Side-chain changes in a minibinder against the chaperone TorD

A loop phenylalanine of the target, the molecular chaperone TorD from Neisseriales, marked one end of the site studied here. The rest of the site combined leucines, threonines and acidic residues on helices and loops. All structures and outcomes were computed, and none was tested by experiment.

Target sequence (possibly a single domain): MNELTAMPESEAAPGDQRAALYAWFATLYARELTAEQLQTWFDGGADPLFDGLAHAGFSAEVADMQGAIEALRSMPDAQLELAADYTTSFLLDLKSCALPYASCYLGESQTLFGPEEKAMRDKLERYGLGLDSNYPEAADHLAIQLELLSWLAMTGKTDDEQDMLVSLLRWVPAFSEKCQALNTHVKFYSALSRMLCRILQAESAVLAESGMQD

Starting binder, 93 residues: GKEELIELADELEGASDEIEEALEGVTDDDDLEEIDELLEEYQELQAEEVEAAEELGDDEDDSELRRAAFEAIKRNRRRLYRLQRRPERSQLR

In silico complex, binder last:
């Protein structure tokens, strides 16, 4: 067994590790967890990820996530309760929930299909990327932005990744605050959104330091 | 109750039908105010359906109805997003 060494907080994680983390968040915001996925978590399948995040400085957020998972385990139909929380957190309307679209938090109108959605469509086109026709969401949806962020990290486009982290941080903190204020069965998406916001802040800071060291 | 939840699901689908029909009839941007009013009506029905679904108990029949209600909400939200992306509404993108 290899000796594990504490990693300095100022070092950037390898791009494939950042990409995997962004994709993990993207998956969780893209759709509800299935009963099979939730059972995997009940069986400890996410524990290695949570341990890593706790050691990287996110122990409070991990504890909140784990507490929400334990609350779900005790429910007669955990998948239904979490799916209801997904719907009431992300799928209703601007007044009732935390819609996960940049245009809802930015600009004068703060509505779906604002200028931020067009900017994302233009950005995807510039990279030669397209939207999945089987995932009919507006281009500025958080899951789509996190997938693009993952792609930028995986392909080594670090300057573009940093620019996108800055862009996400213009609205994700407000999204996270709104998500945390919702009345849900468990605090799963509340904890997830708080952790996402903190991780984006940390990754942005580390990448900015790397560029300055040039 | 159960009867209320089933009626709200039907009303929600009817409100989606009205929005779709109004969007197909749009000839210029001035018709968009009427669409906004229909969307407000949809949002009120949606809120009532969520509330009715959350008031159900935990027995097997109530859980089945609650699941169906949230599936109806999701189905109608996806339908409305698809309609908002139609060329008539999204040609400025």
């Amino acid at each position: 067994m290899n000796e594990l060494t504490a990693m300095p907080e100022s070092e950037a994680a390898p791009g494939d590790q950042r990409a995997a983390l962004y994709a993990w968040f993207a998956t969780l915001y893209a759709r509800e967890l299935t009963a099979e996925q939730l059972q995997t978590w009940f069986d400890g399948g996410a524990d290695p990820l949570f341990d890593g995040l706790a050691h990287a400085g996110f122990s409070a957020e991990v504890a909140d996530m784990q507490g929400a998972i334990e609350a779900l385990r005790s429910m007669p139909d955990a998948q239904l309760e979490l799916a209801a929380d997904y719907t009431t957190s992300f799928l209703l309307d601007l007044k009732s929930c935390a819609l996960p679209y940049a245009s809802c938090y930015l600009g004068e109108s703060q509505t779906l299909f604002g200028p931020e959605e067009k900017a994302m469509r233009d950005k995807l086109e510039r990279y030669g990327l397209g939207l999945d026709s089987n995932y009919p969401e507006a281009a500025d949806h958080l899951a789509i932005q996190l997938e693009l962020l993952s792609w930028l990290a995986m392909t080594g486009k670090t300057d573009d990744e940093q620019d996108m982290l800055v862009s996400l941080l213009r609205w994700v903190p407000a999204f996270s605050e709104k998500c945390q204020a919702l009345n849900t069965h468990v605090k799963f998406y509340s904890a997830l959104s708080r952790m996402l916001c903190r991780i984006l802040q940390a990754e942005s800071a580390v990448l900015a330091e790397s560029g300055m060291q040039d | 109750g159960k009867e209320e939840l089933i009626e709200l699901a039907d009303e929600l689908e009817g409100a989606s039908d009205e929005i779709e029909e109004a969007l197909e009839g749009v000839t210029d941007d001035d018709d968009l105010e009427e669409i906004d009013e229909l969307l407000e009506e949809y949002q009120e029905l949606q809120a009532e359906e969520v509330e009715a679904a959350e008031e159900l108990g935990d027995d097997e029949d109530d859980s089945e109805l609650r699941r169906a209600a949230f599936e109806a909400i999701k189905r109608n939200r996806r339908r409305l997003y698809r309609l908002q992306r139609r060329p008539e509404r999204s040609q400025l993108r």

In each round, a script changed the best binder so far, called the baseline. The starting design was the first baseline.

Round 1 tested R66A+Y81F in binder helix 3, where R66 lay against target L80 and Y81 against target E137. The sequence containing these changes was predicted to bind far more loosely. No reliable pose emerged, and the effects of losing the long arginine side chain and the tyrosine hydroxyl could not be separated.

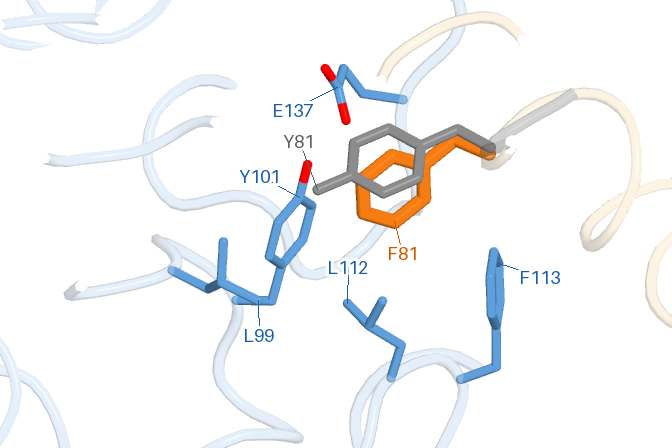
Y81F near target L112, F113 and E137, with the old side chain in gray, the new one in orange and target residues in blue. In every panel, a dashed line is a polar contact in that particular model; the text goes by what most predictions agree on, which may be fewer bonds.

Round 2 tested Q46R+R77K. Q46, in helix 2, touched target L92 and hydrogen-bonded to D93, while R77, in helix 3, lay against target L91 and bonded to its backbone. Against the baseline, the variant lost heavily on predicted affinity. Its placement was uncertain. Lysine keeps arginine's charge but lacks its flat, multi-donor head, which may have mattered, although either change could have been responsible.

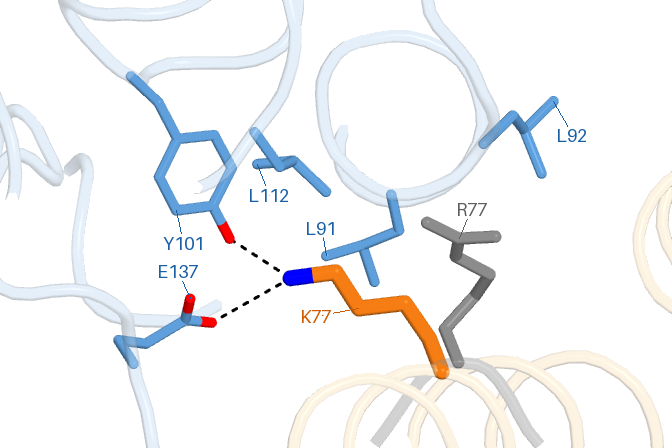
R77K near target L91 and L92.

Round 3 tested Y81E alone, replacing the ring that rested on target E137. The variant's predicted affinity decreased. The new glutamate reached target F113 but sat close to E137, so repulsion between the carboxylates was a likely cause.

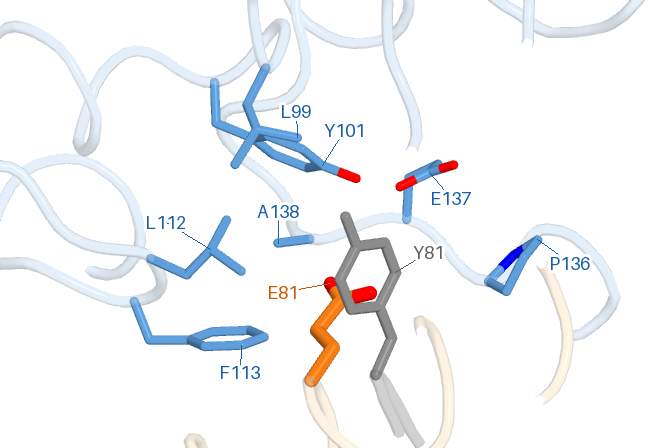
Y81E near target F113, P136 and E137.

Round 4 tested V50N in helix 2, where the valine only grazed target T88 and L92. The sequence containing V50N was predicted to bind much more loosely and could not be placed with confidence. Such light contacts hardly explained the loss, though asparagine is polar and a poor helix former, and may have suited neither the nearby leucine nor the binder's fold.

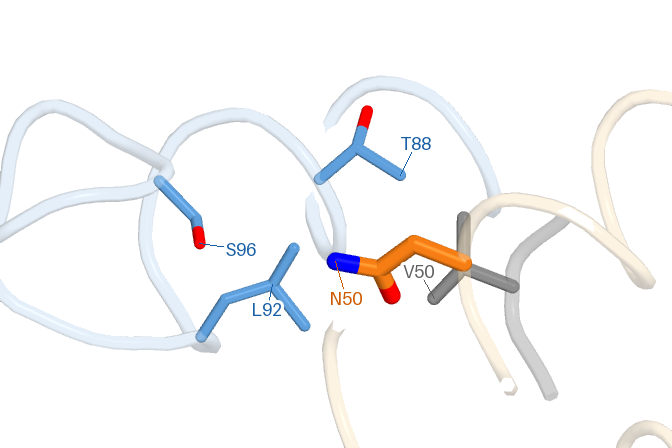
V50N, overlaid on the baseline pose, near target T88 and L92.

Round 5 tested Q46M+Y81F, altering the partner of target L92 and D93 and the ring beside target E137. The variant lost to the baseline by a wide margin on predicted affinity. It had no dependable pose. Methionine cannot reproduce glutamine's hydrogen bond to D93, but a contribution from Y81F could not be excluded.

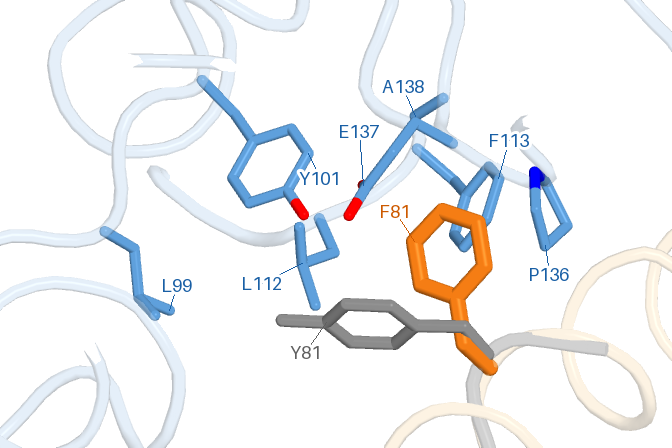
Y81F near target F113, P136 and E137.

Round 6 tested Q46W+I73Y. Q46 contacted target L92 and D93, and I73, in helix 3, brushed target T87 and L92. The variant's predicted affinity fell sharply. No binding mode was resolved, possibly because large rings introduced on both helices crowded the same target leucine.

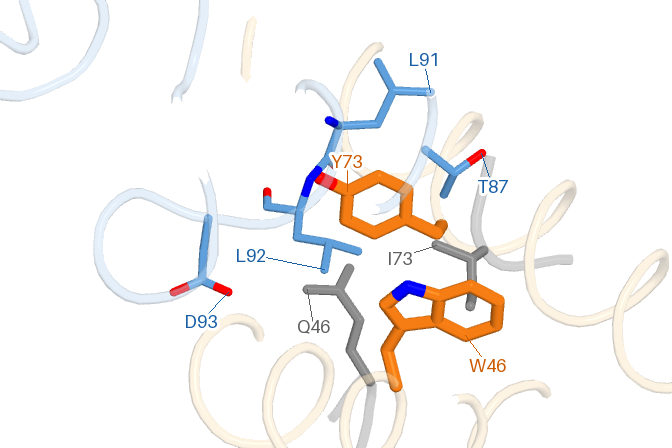
Q46W+I73Y, overlaid on the baseline pose, near target T87, L92 and D93.

Round 7 tested R66Y+R67H. Both arginines lay against target L80, and R67 also formed a salt bridge with target D77 and a hydrogen bond with Q79. This sequence was predicted to bind far less tightly. Its pose was unreliable. Tyrosine and a mostly neutral histidine would remove positive charge beside target D77 and E81, a plausible cause.

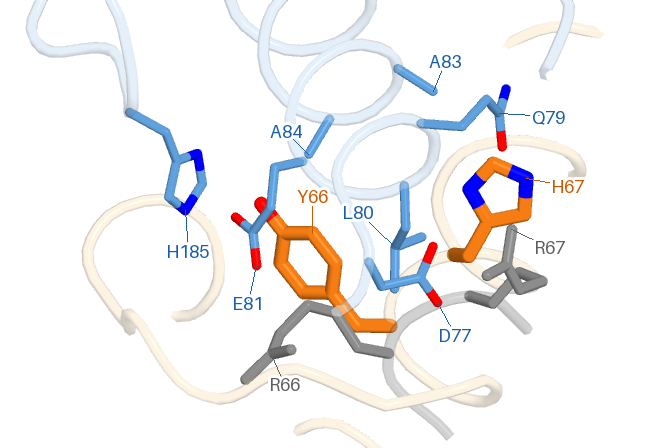
R66Y+R67H near target D77, Q79, L80 and E81.

Round 8 tested R66N by itself, shortening a side chain that rested on target L80. Against the baseline, R66N lost badly on predicted affinity. Although it yielded no trustworthy pose, it showed that position 66 was sensitive on its own. Arginine probably supplied both a long aliphatic stem for L80 and a charge to complement the nearby target E81.

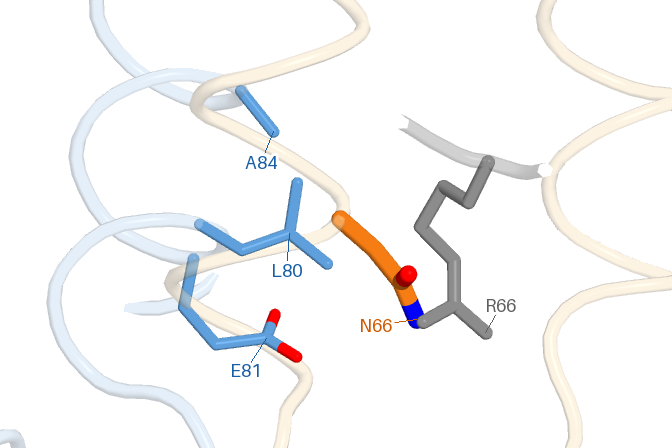
R66N, overlaid on the baseline pose, near target L80, E81 and A84.

Round 9 tested R66F+Q84Y in helix 3, at positions touching target L80 and F113, respectively. The variant's computed affinity decreased greatly. The model could not settle on a complex. Loss of R66 might have sufficed, given round 8, so the effect of tyrosine at 84 remained unknown.

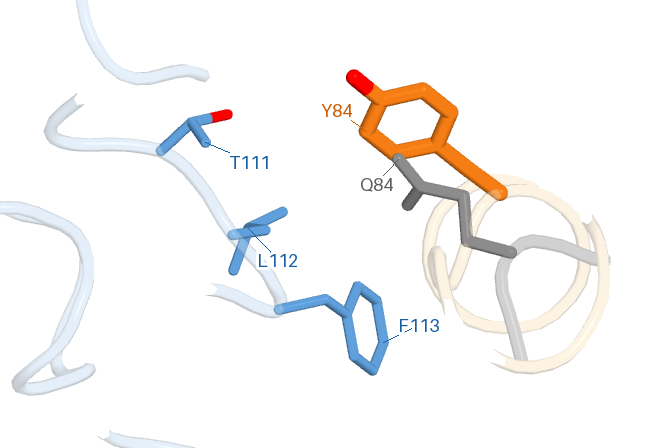
Q84Y, overlaid on the baseline pose, near target T111, L112 and F113.

Round 10 tested F70P, midway along helix 3, where the ring covered target A84, T87 and T88. The sequence containing F70P was predicted to bind far more loosely. No credible pose remained. Proline removes the aromatic surface and a backbone hydrogen-bond donor, so it probably disturbed both the packing and the helix.

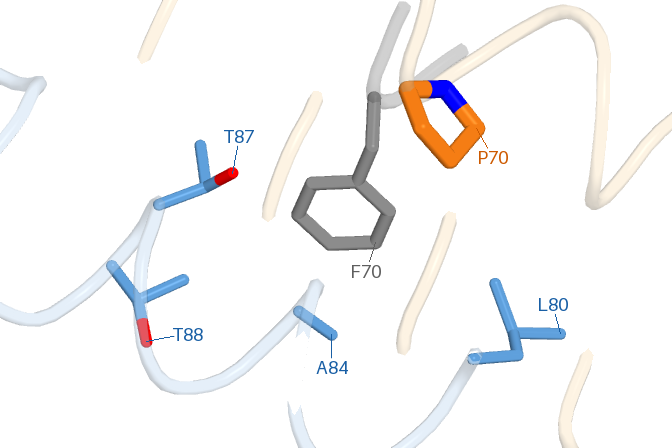
F70P, overlaid on the baseline pose, near target A84, T87 and T88.

Round 11 tested R67A alone, trimming the side chain that engaged target D77, Q79 and L80. The variant lost heavily to the baseline on predicted affinity. Its position on the target was undefined. A methyl group can form neither a salt bridge nor a hydrogen bond, which suggested that R67 was an anchor.

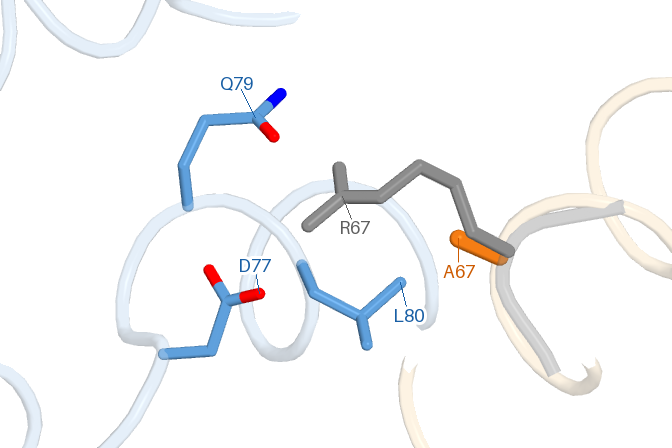
R67A, overlaid on the baseline pose, near target D77, Q79 and L80.

Round 12 tested R67G+R77K, changing the arginines that held target D77 and the backbone of target L91. Predicted affinity dropped steeply. Again the pose was uncertain. Glycine would forfeit the R67 contacts and loosen the helix, so the result said little about lysine at 77.

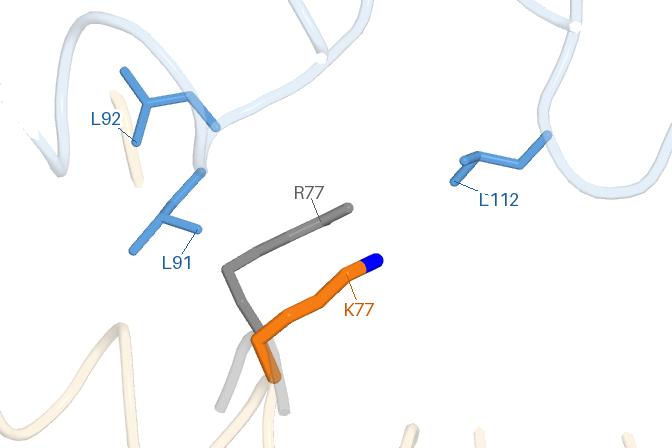
R77K, overlaid on the baseline pose, near target L91, L92 and L112.

Round 13 tested R66L+R77Y, replacing the arginines on target L80 and L91. This sequence was expected to bind much more loosely. No convincing complex was found. Both replacements offer nonpolar surface but no charge, hinting that packing alone was insufficient at one or both positions. The starting design remained the baseline.

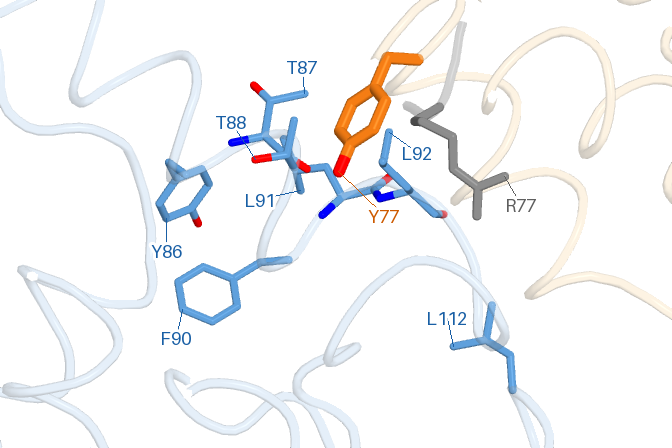
R77Y, overlaid on the baseline pose, near target T87, L91 and L92.

Round 14 tested F70Y, adding a hydroxyl to the ring over target A84, T87 and T88. Against the baseline, the variant won on predicted affinity and was carried forward. Y70 kept A84 and T87 but exchanged T88 for target L80, and binder I73 now pressed against T87. No hydrogen bond appeared for the hydroxyl, so the gain probably came from a better seating of helix 3.

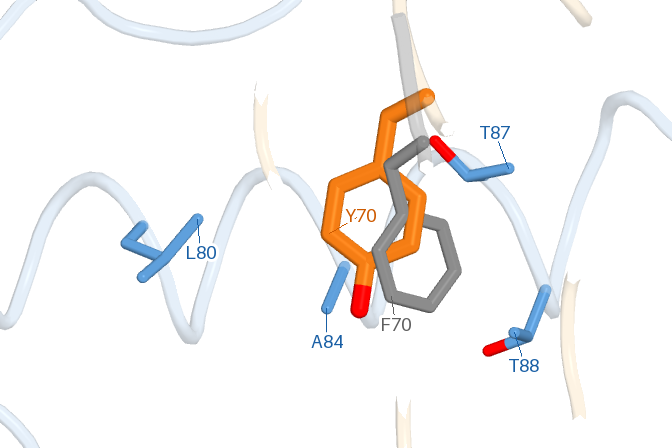
F70Y near target L80, A84, T87 and T88.

Round 15 tested E21V+Y81I. E21, in helix 1, had no persistent target contact. In the new baseline, Y81 touched target F113, P136, E137 and A138 and hydrogen-bonded to the E137 backbone. The variant's predicted affinity increased, and both changes were kept. V21 stayed off the interface, while I81 retained only F113 and E137. A compact nonpolar side chain may have fitted well there without the repulsion of Y81E, but the reduced contacts did not explain the gain, and neither change was tested alone.

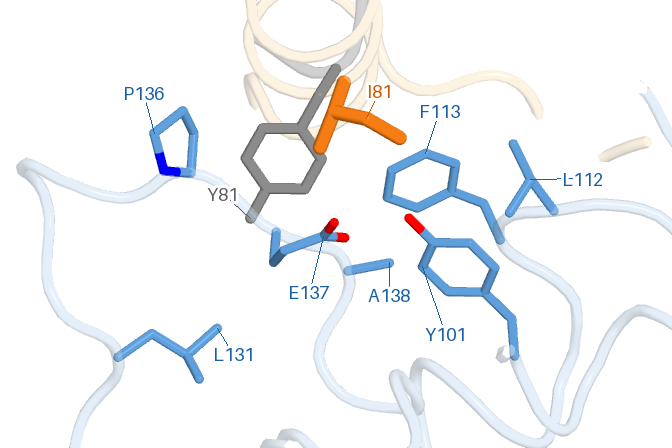
Y81I near target F113, P136, E137 and A138.

Round 16 tested R85S in helix 3, where the arginine lay against target F113. The sequence containing R85S was predicted to bind with about unchanged tightness and was not adopted. Serine made only glancing contact with F113, suggesting that the arginine's packing contributed little.

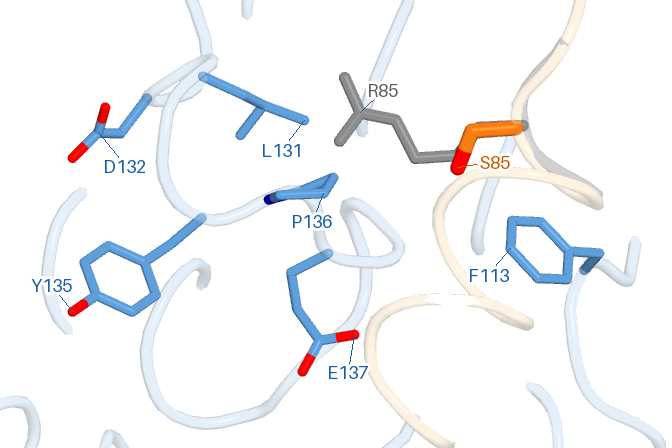
R85S near target F113, Y135 and P136.

Round 17 tested E4Q+R85S, pairing a helix 1 position that had no lasting target contact with the arginine on target F113. The variant roughly tied on predicted affinity, and the baseline stood. Q4 remained off the interface, S85 rested on F113, and binder R77 lost the hydrogen bond it had been making to the backbone of target L92. Position 85 again appeared tolerant, and that bond may not have been essential.

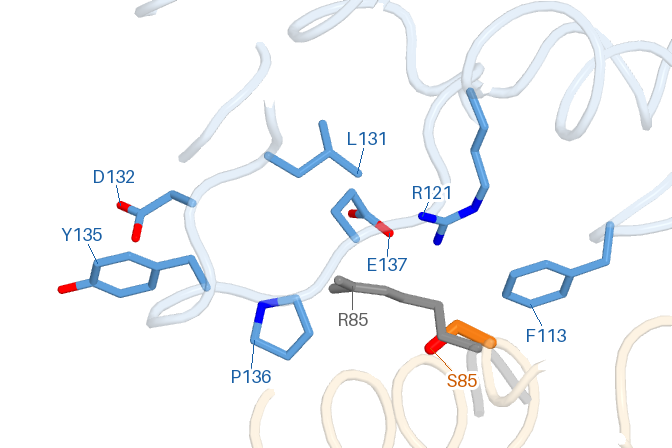
R85S near target F113, R121 and P136.

The best design overall was therefore E21V+F70Y+Y81I. It had a confidently modelled interface and was predicted to bind far better than the start.

Final binder: GKEELIELADELEGASDEIEVALEGVTDDDDLEEIDELLEEYQELQAEEVEAAEELGDDEDDSELRRAAYEAIKRNRRRLIRLQRRPERSQLR

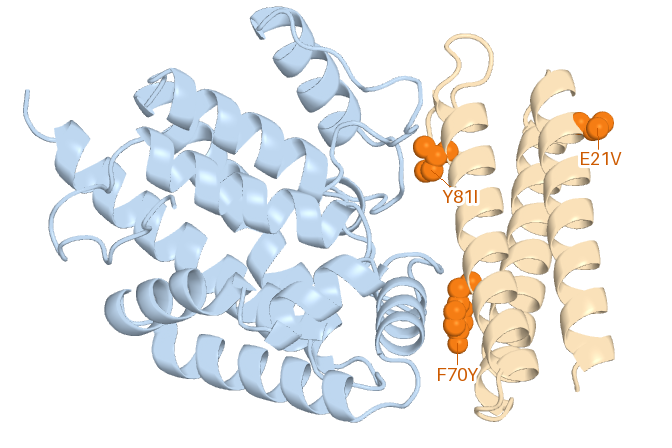
The final complex, with the target in pale blue, the binder in pale orange and the side chains that differ from the start as orange spheres.

For this target, the predictions favored an interface carried by binder helix 3. Arginine was preferred at 66 and 67, where the stems covered target L80 and the charged heads paired with E81 and D77 in the final model. Position 70 favored an aromatic ring, tyrosine over phenylalanine, across target L80, A84 and T87. Farther along, binder K74 paired with target E32, R77 lay on target L91, and an uncharged residue at 81 met target F113 and E137, with isoleucine present in the best design. On helix 2, V50 and Q46 flanked target L92. Keeping Q46, I73 and R77 appeared prudent, although they were changed only in combinations, whereas position 85 accepted serine. The predictions disfavored short, neutral replacements at 66 or 67, proline at 70, asparagine at 50 and a negative charge at 81.